# Fitting an antibody Fv to a Bacillus helix-turn-helix regulator

This site posed a problem of mixed chemistry: a binder had to cover nonpolar side chains while satisfying the amides, acids and arginines around them. The target was a helix-turn-helix transcriptional regulator from Bacillus velezensis, possibly a single domain of it. All structures and effects on binding described here came from a prediction model, not from laboratory tests.

Target sequence: MSSRLFAQKYPLAYNCNEVIEMKITVKPRLGALLSQLGWSQSELSRRSGVTQSAISRFDNSERHYDWHVASIMKATGVKYEELFEVKEVTEEDAE

Starting Fv: VH: EVQLVESGGGLVQPGKSLKLSCEASGFTIGNHLMHWVRQAPGRGLESVAYILGLFSTKKYADAVKGRFTVSRDNAKNLLFLQMNILKSEDTAMYYCARIQKNTSYWGQGTMVTVSS VL: DIQMTQSPSSLPASLGDRVTINCQASQDISNSLNWYQQKPGKAPKLLIYYANKLKDGVPSRFSGSGSGRDSSFTISSLESEDIGSYYCQQREQLLPTFGPGTKLEIK

In silico complex, binder last:
Amino acid sequence: MSSRLFAQKYPLAYNCNEVIEMKITVKPRLGALLSQLGWSQSELSRRSGVTQSAISRFDNSERHYDWHVASIMKATGVKYEELFEVKEVTEEDAE
Amino acid sequence: EVQLVESGGGLVQPGKSLKLSCEASGFTIGNHLMHWVRQAPGRGLESVAYILGLFSTKKYADAVKGRFTVSRDNAKNLLFLQMNILKSEDTAMYYCARIQKNTSYWGQGTMVTVSS
Amino acid sequence: DIQMTQSPSSLPASLGDRVTINCQASQDISNSLNWYQQKPGKAPKLLIYYANKLKDGVPSRFSGSGSGRDSSFTISSLESEDIGSYYCQQREQLLPTFGPGTKLEIK
Repeated sequence: MSSRLFAQKYPLAYNCNEVIEMKITVKPRLGALLSQLGWSQSELSRRSGVTQSAISRFDNSERHYDWHVASIMKATGVKYEELFEVKEVTEEDAE
Repeated sequence: EVQLVESGGGLVQPGKSLKLSCEASGFTIGNHLMHWVRQAPGRGLESVAYILGLFSTKKYADAVKGRFTVSRDNAKNLLFLQMNILKSEDTAMYYCARIQKNTSYWGQGTMVTVSS
Repeated sequence: DIQMTQSPSSLPASLGDRVTINCQASQDISNSLNWYQQKPGKAPKLLIYYANKLKDGVPSRFSGSGSGRDSSFTISSLESEDIGSYYCQQREQLLPTFGPGTKLEIK
């Protein structure tokens, strides 16, 4: 057993070198935004120029074209953080 | 079920400030696009401001930009309108509203009179 | 901002009359137009949405039509309870704008 847990920067415990990895998670919330606005998906399609099928898949996709995101933001007037829930989580939380 | 109740109106001198409140019940205010609309005595309806979403996206009518601020307290289900540098032209009944495509909910209004 | 106009500004009418109010927008608003009724001392009440759709509970004598820049609102047979002011409202922009209103009065 080594005392590596108590190297430099601390502290109270013998472990001072553990690096906690931070991860950013992103969850789309276009459905919630449309509900707040009282818009149908076809209404957003008309206003943004994004196809209704792309809008329908938006919240269930991990990937979005930049121009879809920008067009939806322009049509709704909202910032990225309104369209996507952004969280910073630790490695312990991510699992 | 859905109710909106405005308060905080009154008589104020030009150049002074007033804060209006709107208490919402029957729904969660932070989940909806919320509006302030005013009506000067004997005149028509005029949109003042809106607030939308979790991060408070806001927009103002040109006549009030830089003087009025819309805000809310989601925990208390309250909407606010901070009115600074009031002018006689701001004299109106002020309504809190939730305006949707197929329905709208309005409060009873609170009267603001700006007079020297 | 989209400017809205209404005509007429004042409309004296008799019970049973067919009444029409016109609304014009400064630019194309598609069918994103509402009609409201306001009684004195009361908040506005939504009657018509999407230019021609009747809100639930609103009597069928009320109707709306039009799209683009020109819209109209009609009461097929005026009743005494219909007295008040009527406003069109565009919702193409998130900050809506209203017409100046039409005051409907009994002759």

Numbering runs sequentially along each chain rather than following an antibody scheme. Binder residues carry the prefix VH or VL, and unprefixed residues belong to the target.

At the start, CDR-H1 hydrogen-bonded to Q36, and CDR-H2 lay against R29, L33, Q36, L37, V78, E81 and E82. CDR-L2 reached E43, while CDR-L3 met R46, R47 and a patch formed by L37, W39 and T76. Each mutant was made from and compared with the template, meaning the best design up to that point.

## 1. VH F55L

VH F55, in CDR-H2, rested against the helical residues E81 and E82 and made a backbone hydrogen bond to E82. With leucine there, computed binding went up, and the edit entered the template. Leucine kept these contacts, and VH G53 gained a backbone bond to Q36. The smaller side chain may have let the loop settle more closely.

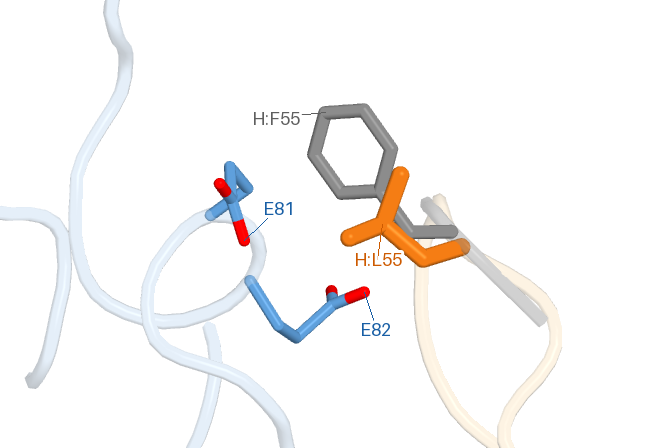
VH F55L beside E81 and E82, with the old side chain in gray, the new one in orange and target residues in blue. Dashes in these pictures mark polar contacts in a single prediction; the description keeps to bonds found in a majority of the models.

## 2. VH L52M and VH S56T

In CDR-H2, VH L52 packed against the target's L33, Q36 and L37, while VH S56 only grazed E82. The double mutant was inferior by the score and was dropped. The model found no reliable pose, and neither edit could be blamed individually.

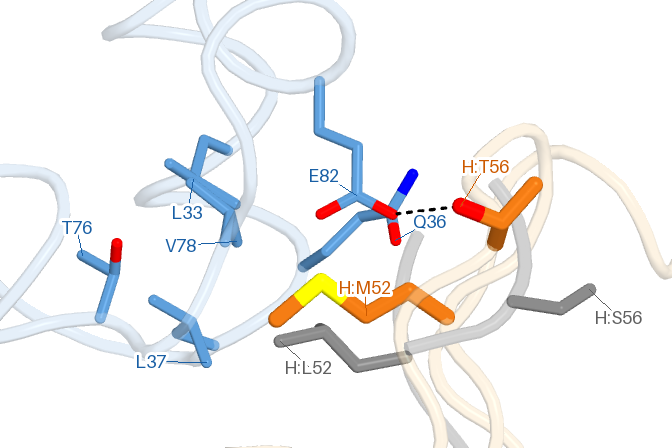
VH L52M and VH S56T, shown with L33, Q36, L37, T76, V78 and E82.

## 3. VL E92D

VL E92, in CDR-L3, formed salt bridges with R46 and R47 and a backbone bond to R47, close to the like-charged E43. The aspartate mutant was predicted to bind far worse and was discarded. It could not be placed with confidence. Aspartate keeps the charge but is one methylene shorter, which perhaps suited the arginines less well.

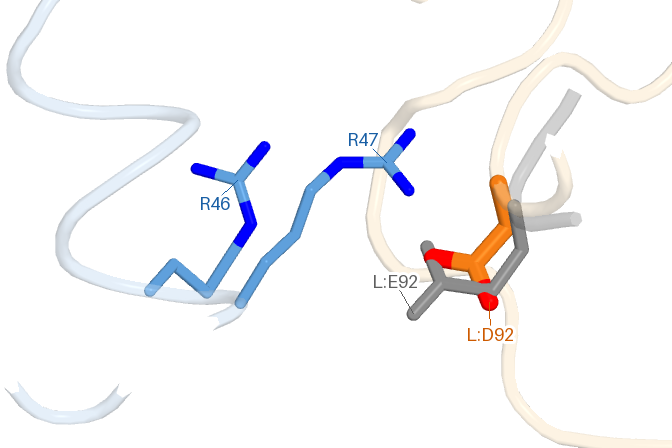
VL E92D with R46 and R47.

## 4. VH T57E and VL L94E

VH T57, in CDR-H2, brushed G77 and V78, and VL L94, in CDR-L3, lay on L37, W39 and T76. Computed binding fell steeply with the two glutamates, so the template stood. No dependable pose emerged. A carboxylate on a largely nonpolar patch would be costly, as would one near E82, but the effects were not separated.

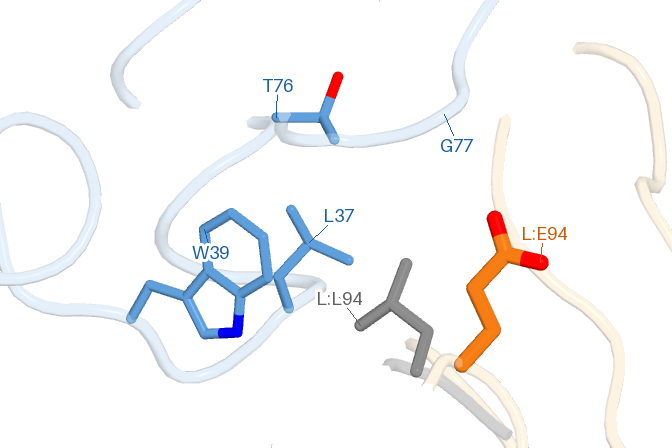
VL L94E with L37, W39, T76 and G77.

## 5. VH G53A

VH G53, in CDR-H2, bonded to Q36 through its backbone. Adding a methyl group was expected to hurt, and the edit was not kept. That bond survived and VH T57 gained one to E82, but VH L33 lost its backbone bond to Q36 and VH L52 came off L37. Even a small side chain seemed to shift the neighboring residues.

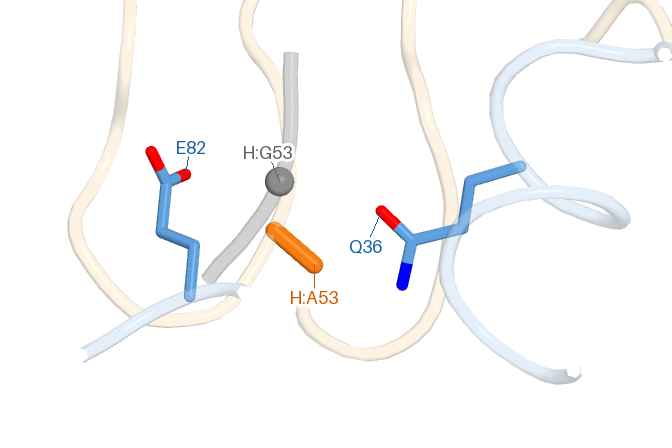
VH G53A with Q36 and E82.

## 6. VH L33M

VH L33, in CDR-H1, touched the target through a backbone-to-backbone hydrogen bond with Q36. The methionine mutant was predicted to bind better and became the template. It still made a backbone bond to Q36 and now packed against both Q36 and L37. The longer, flexible side chain probably reached surface that leucine could not.

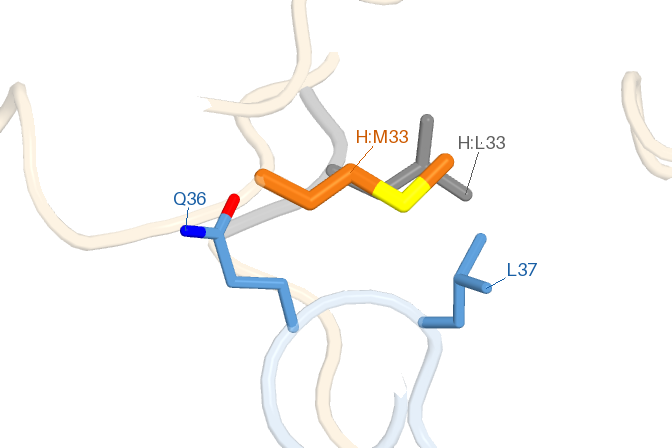
VH L33M with Q36 and L37.

## 7. VL L94P

In this template, VL L94 leaned on W39 and T76. With proline, the Fv was much less likely to bind, by the model, and leucine stayed. Proline made no lasting contact with the target. Its ring folds back onto the backbone, which presumably left the patch uncovered and may also have constrained CDR-L3.

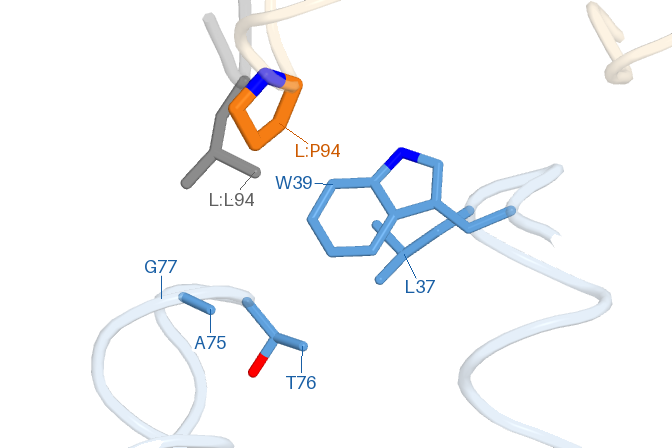
VL L94P with L37, W39, A75, T76 and G77.

## 8. VH G53Y

This edit put an aromatic ring on VH G53, whose contact was its backbone bond to Q36. The mutant was far inferior by the score and was set aside. It had no trustworthy pose. Together with the alanine result, this suggested that the position lacked room for a side chain or needed glycine's backbone freedom.

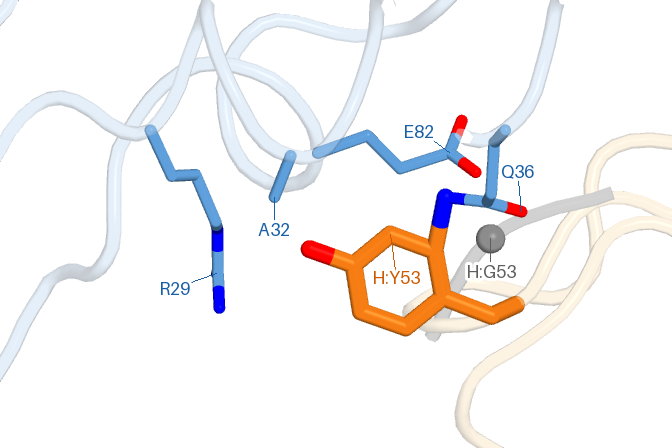
VH G53Y with R29, A32, Q36 and E82.

## 9. VL L94S

Serine replaced the leucine that covered W39 and T76. Computed binding went down, and the template was unchanged. VL S94 held no stable contact, and VH L52 lost its packing against Q36. Since serine lacks proline's rigidity, the simplest explanation for both mutants was the loss of leucine's nonpolar bulk.

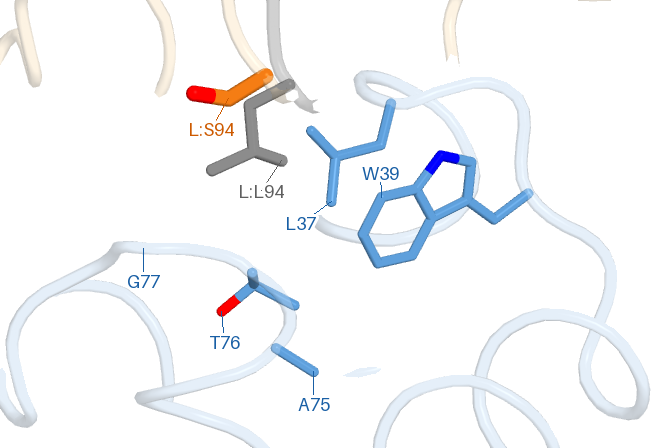
VL L94S with L37, W39, A75, T76 and G77.

## 10. VH K101A

VH K101, in CDR-H3, lay against the loop residue G38. Trimming it to alanine left predicted binding about the same, and the edit was not adopted. Alanine only skimmed G38, while VH L52 gained contact with V78 and VH M33 lost contact with L37. The lysine apparently contributed little.

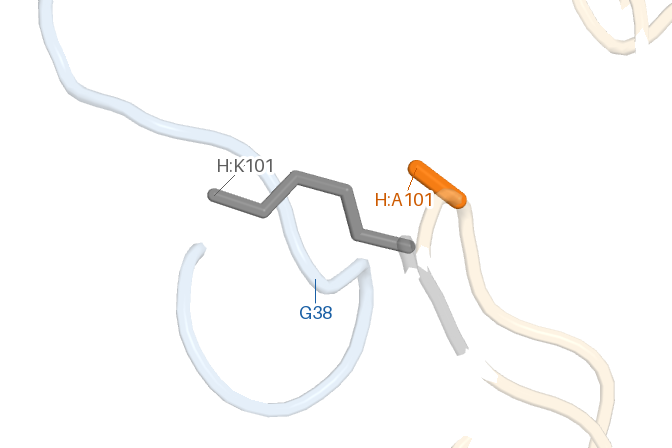
VH K101A near G38, with the old binder laid onto the new pose.

## 11. VH M33R

VH M33 packed against Q36 and L37 and made a backbone bond to Q36. The arginine mutant was predicted to bind worse, so methionine remained. Arginine packed on both residues and hydrogen-bonded to their backbone, and VH T57 gained a bond to E82. However, VH L52 lost contact with Q36, and VH L54 lost its backbone bond to E82. Accommodating the large charged group may have displaced CDR-H2.

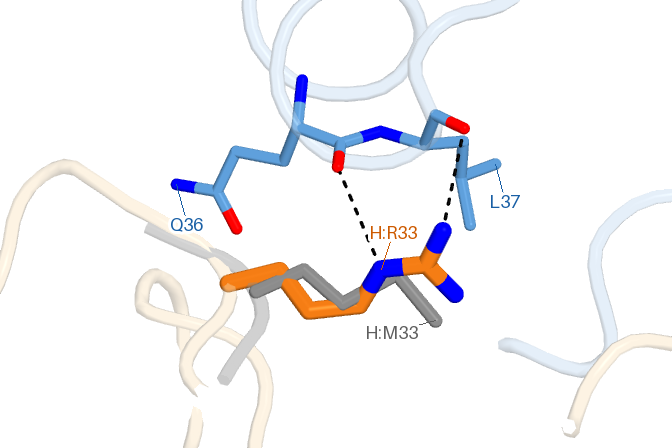
VH M33R with Q36 and L37.

## 12. VH L55N

VH L55 lay along E81 and E82, with a backbone bond to E82. Asparagine was about level by the score and was not carried forward. It kept that bond and traded the packing for a hydrogen bond to the E81 backbone. VH L54 gained contact with E85, while VH L52 lost contact with Q36. Polar bonding and nonpolar packing seemed roughly interchangeable here.

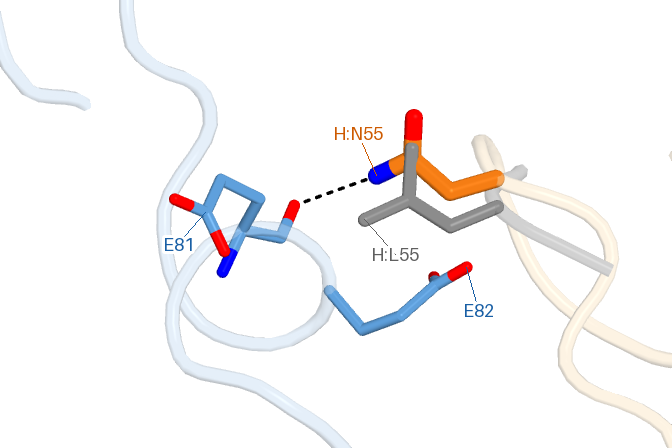
VH L55N with E81 and E82.

## 13. VH L54F and VH K101Q

VH L54, in CDR-H2, packed against R29 and bonded to E82 through its backbone, while VH K101 lay against G38. The double mutant was superior by the score, and both edits joined the template.

Phenylalanine kept leucine's contacts and added A32, whereas glutamine lightly touched G38, E43 and R47. New backbone bonds linked VH G30 to Q36 and VH S56 to E82, and VH M33 now paired backbone to backbone with Q36. In exchange, VH M33 came off L37, VH L52 came off Q36, and VL S32 lost a hydrogen bond to E43. The wider ring may have helped, as may removing a positive charge near R47, but neither edit was tested alone.

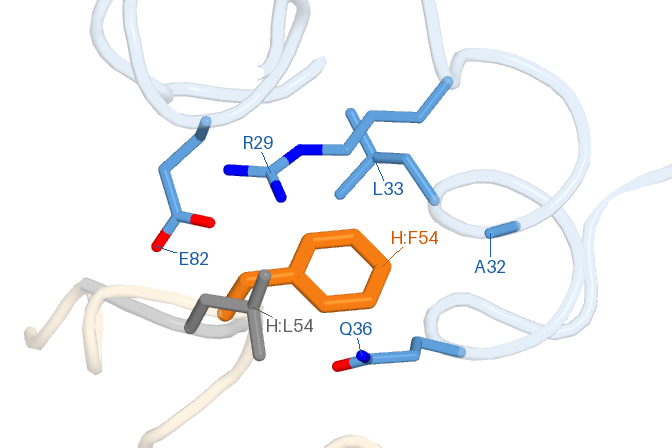
VH L54F with R29, A32, L33, Q36 and E82.

## 14. VL E92D

This edit was repeated on the newer template, where VL E92 had a salt bridge to R46 and a backbone bond to R47. It was expected to hurt here as well, though less severely, and glutamate was retained. Aspartate made both interactions, so the contacts did not explain the drop. The shorter side chain may have formed them with poorer geometry.

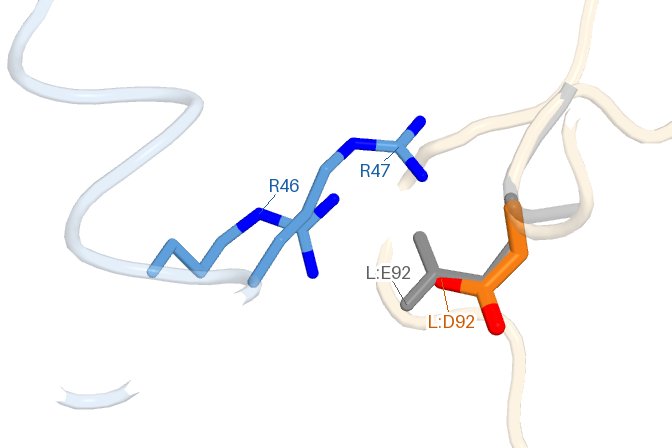
VL E92D on the newer template, with R46 and R47.

## 15. VH L52I

By this stage, VH L52 packed only against L37. The isoleucine mutant was more likely to bind, by the model, and took over as the template. Isoleucine held L37 and restored contact with Q36. Because the two side chains are isomers, the gain probably came from shape, with branching nearer the backbone fitting this helix better.

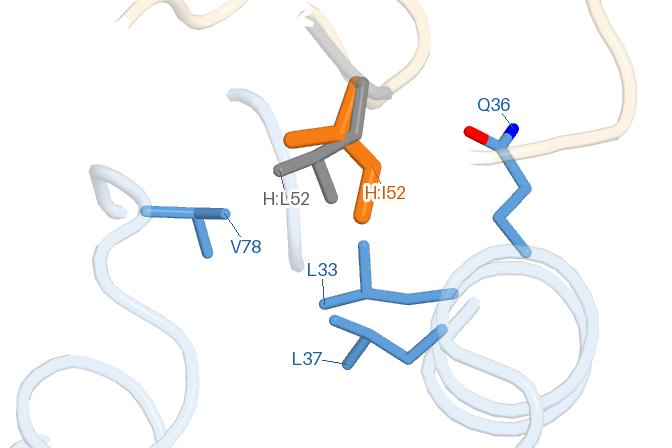
VH L52I with L33, Q36, L37 and V78.

## 16. VH L55R

Arginine replaced VH L55, which packed against E81 and E82 and made a backbone bond to E82. Computed binding dropped, and the edit was rejected. Arginine kept those contacts but formed no salt bridge with either acid. VH F54 lost A32, and VH S56 and VH T57 lost their backbone bonds to E82. As with the original phenylalanine, a large side chain here may have disturbed the seating of the loop.

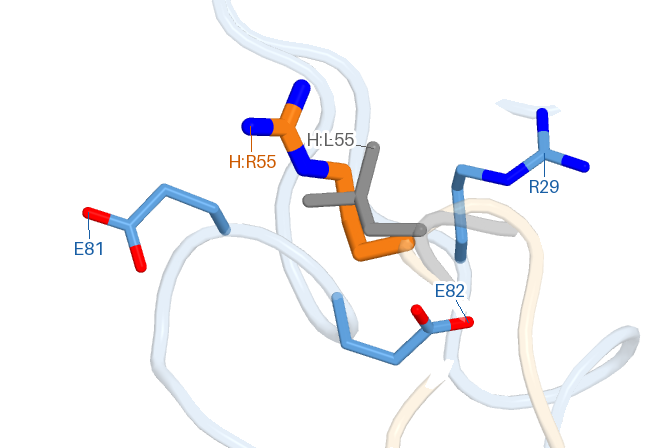
VH L55R with R29, E81 and E82.

## The final design and what the target wants

The best design overall was mutant 15, which carried VH L33M, L52I, L54F, F55L and K101Q with VL unchanged. It was predicted to bind far better than the starting Fv, although the modelled interface was only moderately confident.

Final Fv: VH: EVQLVESGGGLVQPGKSLKLSCEASGFTIGNHMMHWVRQAPGRGLESVAYIIGFLSTKKYADAVKGRFTVSRDNAKNLLFLQMNILKSEDTAMYYCARIQQNTSYWGQGTMVTVSS VL: DIQMTQSPSSLPASLGDRVTINCQASQDISNSLNWYQQKPGKAPKLLIYYANKLKDGVPSRFSGSGSGRDSSFTISSLESEDIGSYYCQQREQLLPTFGPGTKLEIK

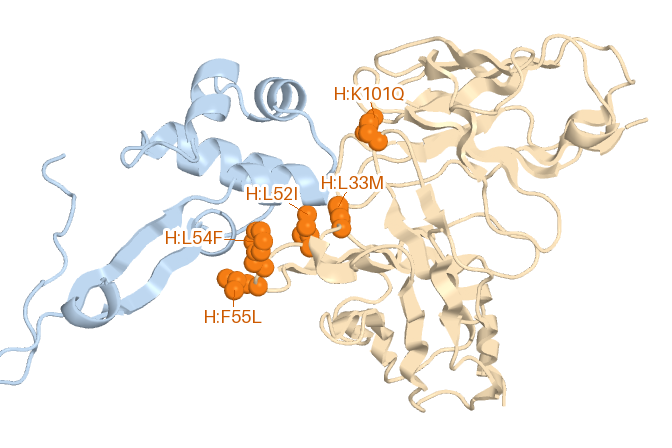
The whole final complex, with the target in pale blue, the binder in pale orange and side chains that differ from the start as orange spheres.

The predictions favored an interface built on backbone hydrogen bonds, from VH G30, M33 and G53 to Q36 and from VH 54 through 57 to E82. Around the Q36 helix they preferred nonpolar side chains: methionine at VH 33, isoleucine at VH 52 and phenylalanine at VH 54, the last supported only by a paired edit. VH 55 suited a medium-sized, uncharged residue such as leucine or asparagine, and VH 101 seemed to need little.

On the light chain, the model favored glutamate at VL 92 to pair with R46, backbone bonds from VL 91 and 92 to R47, and leucine at VL 94 to cover W39 and T76. It argued against adding a side chain at VH 53, shortening the acid at VL 92, giving up nonpolar bulk at VL 94, and placing arginine at VH 33 or VH 55, even with the target's acids nearby.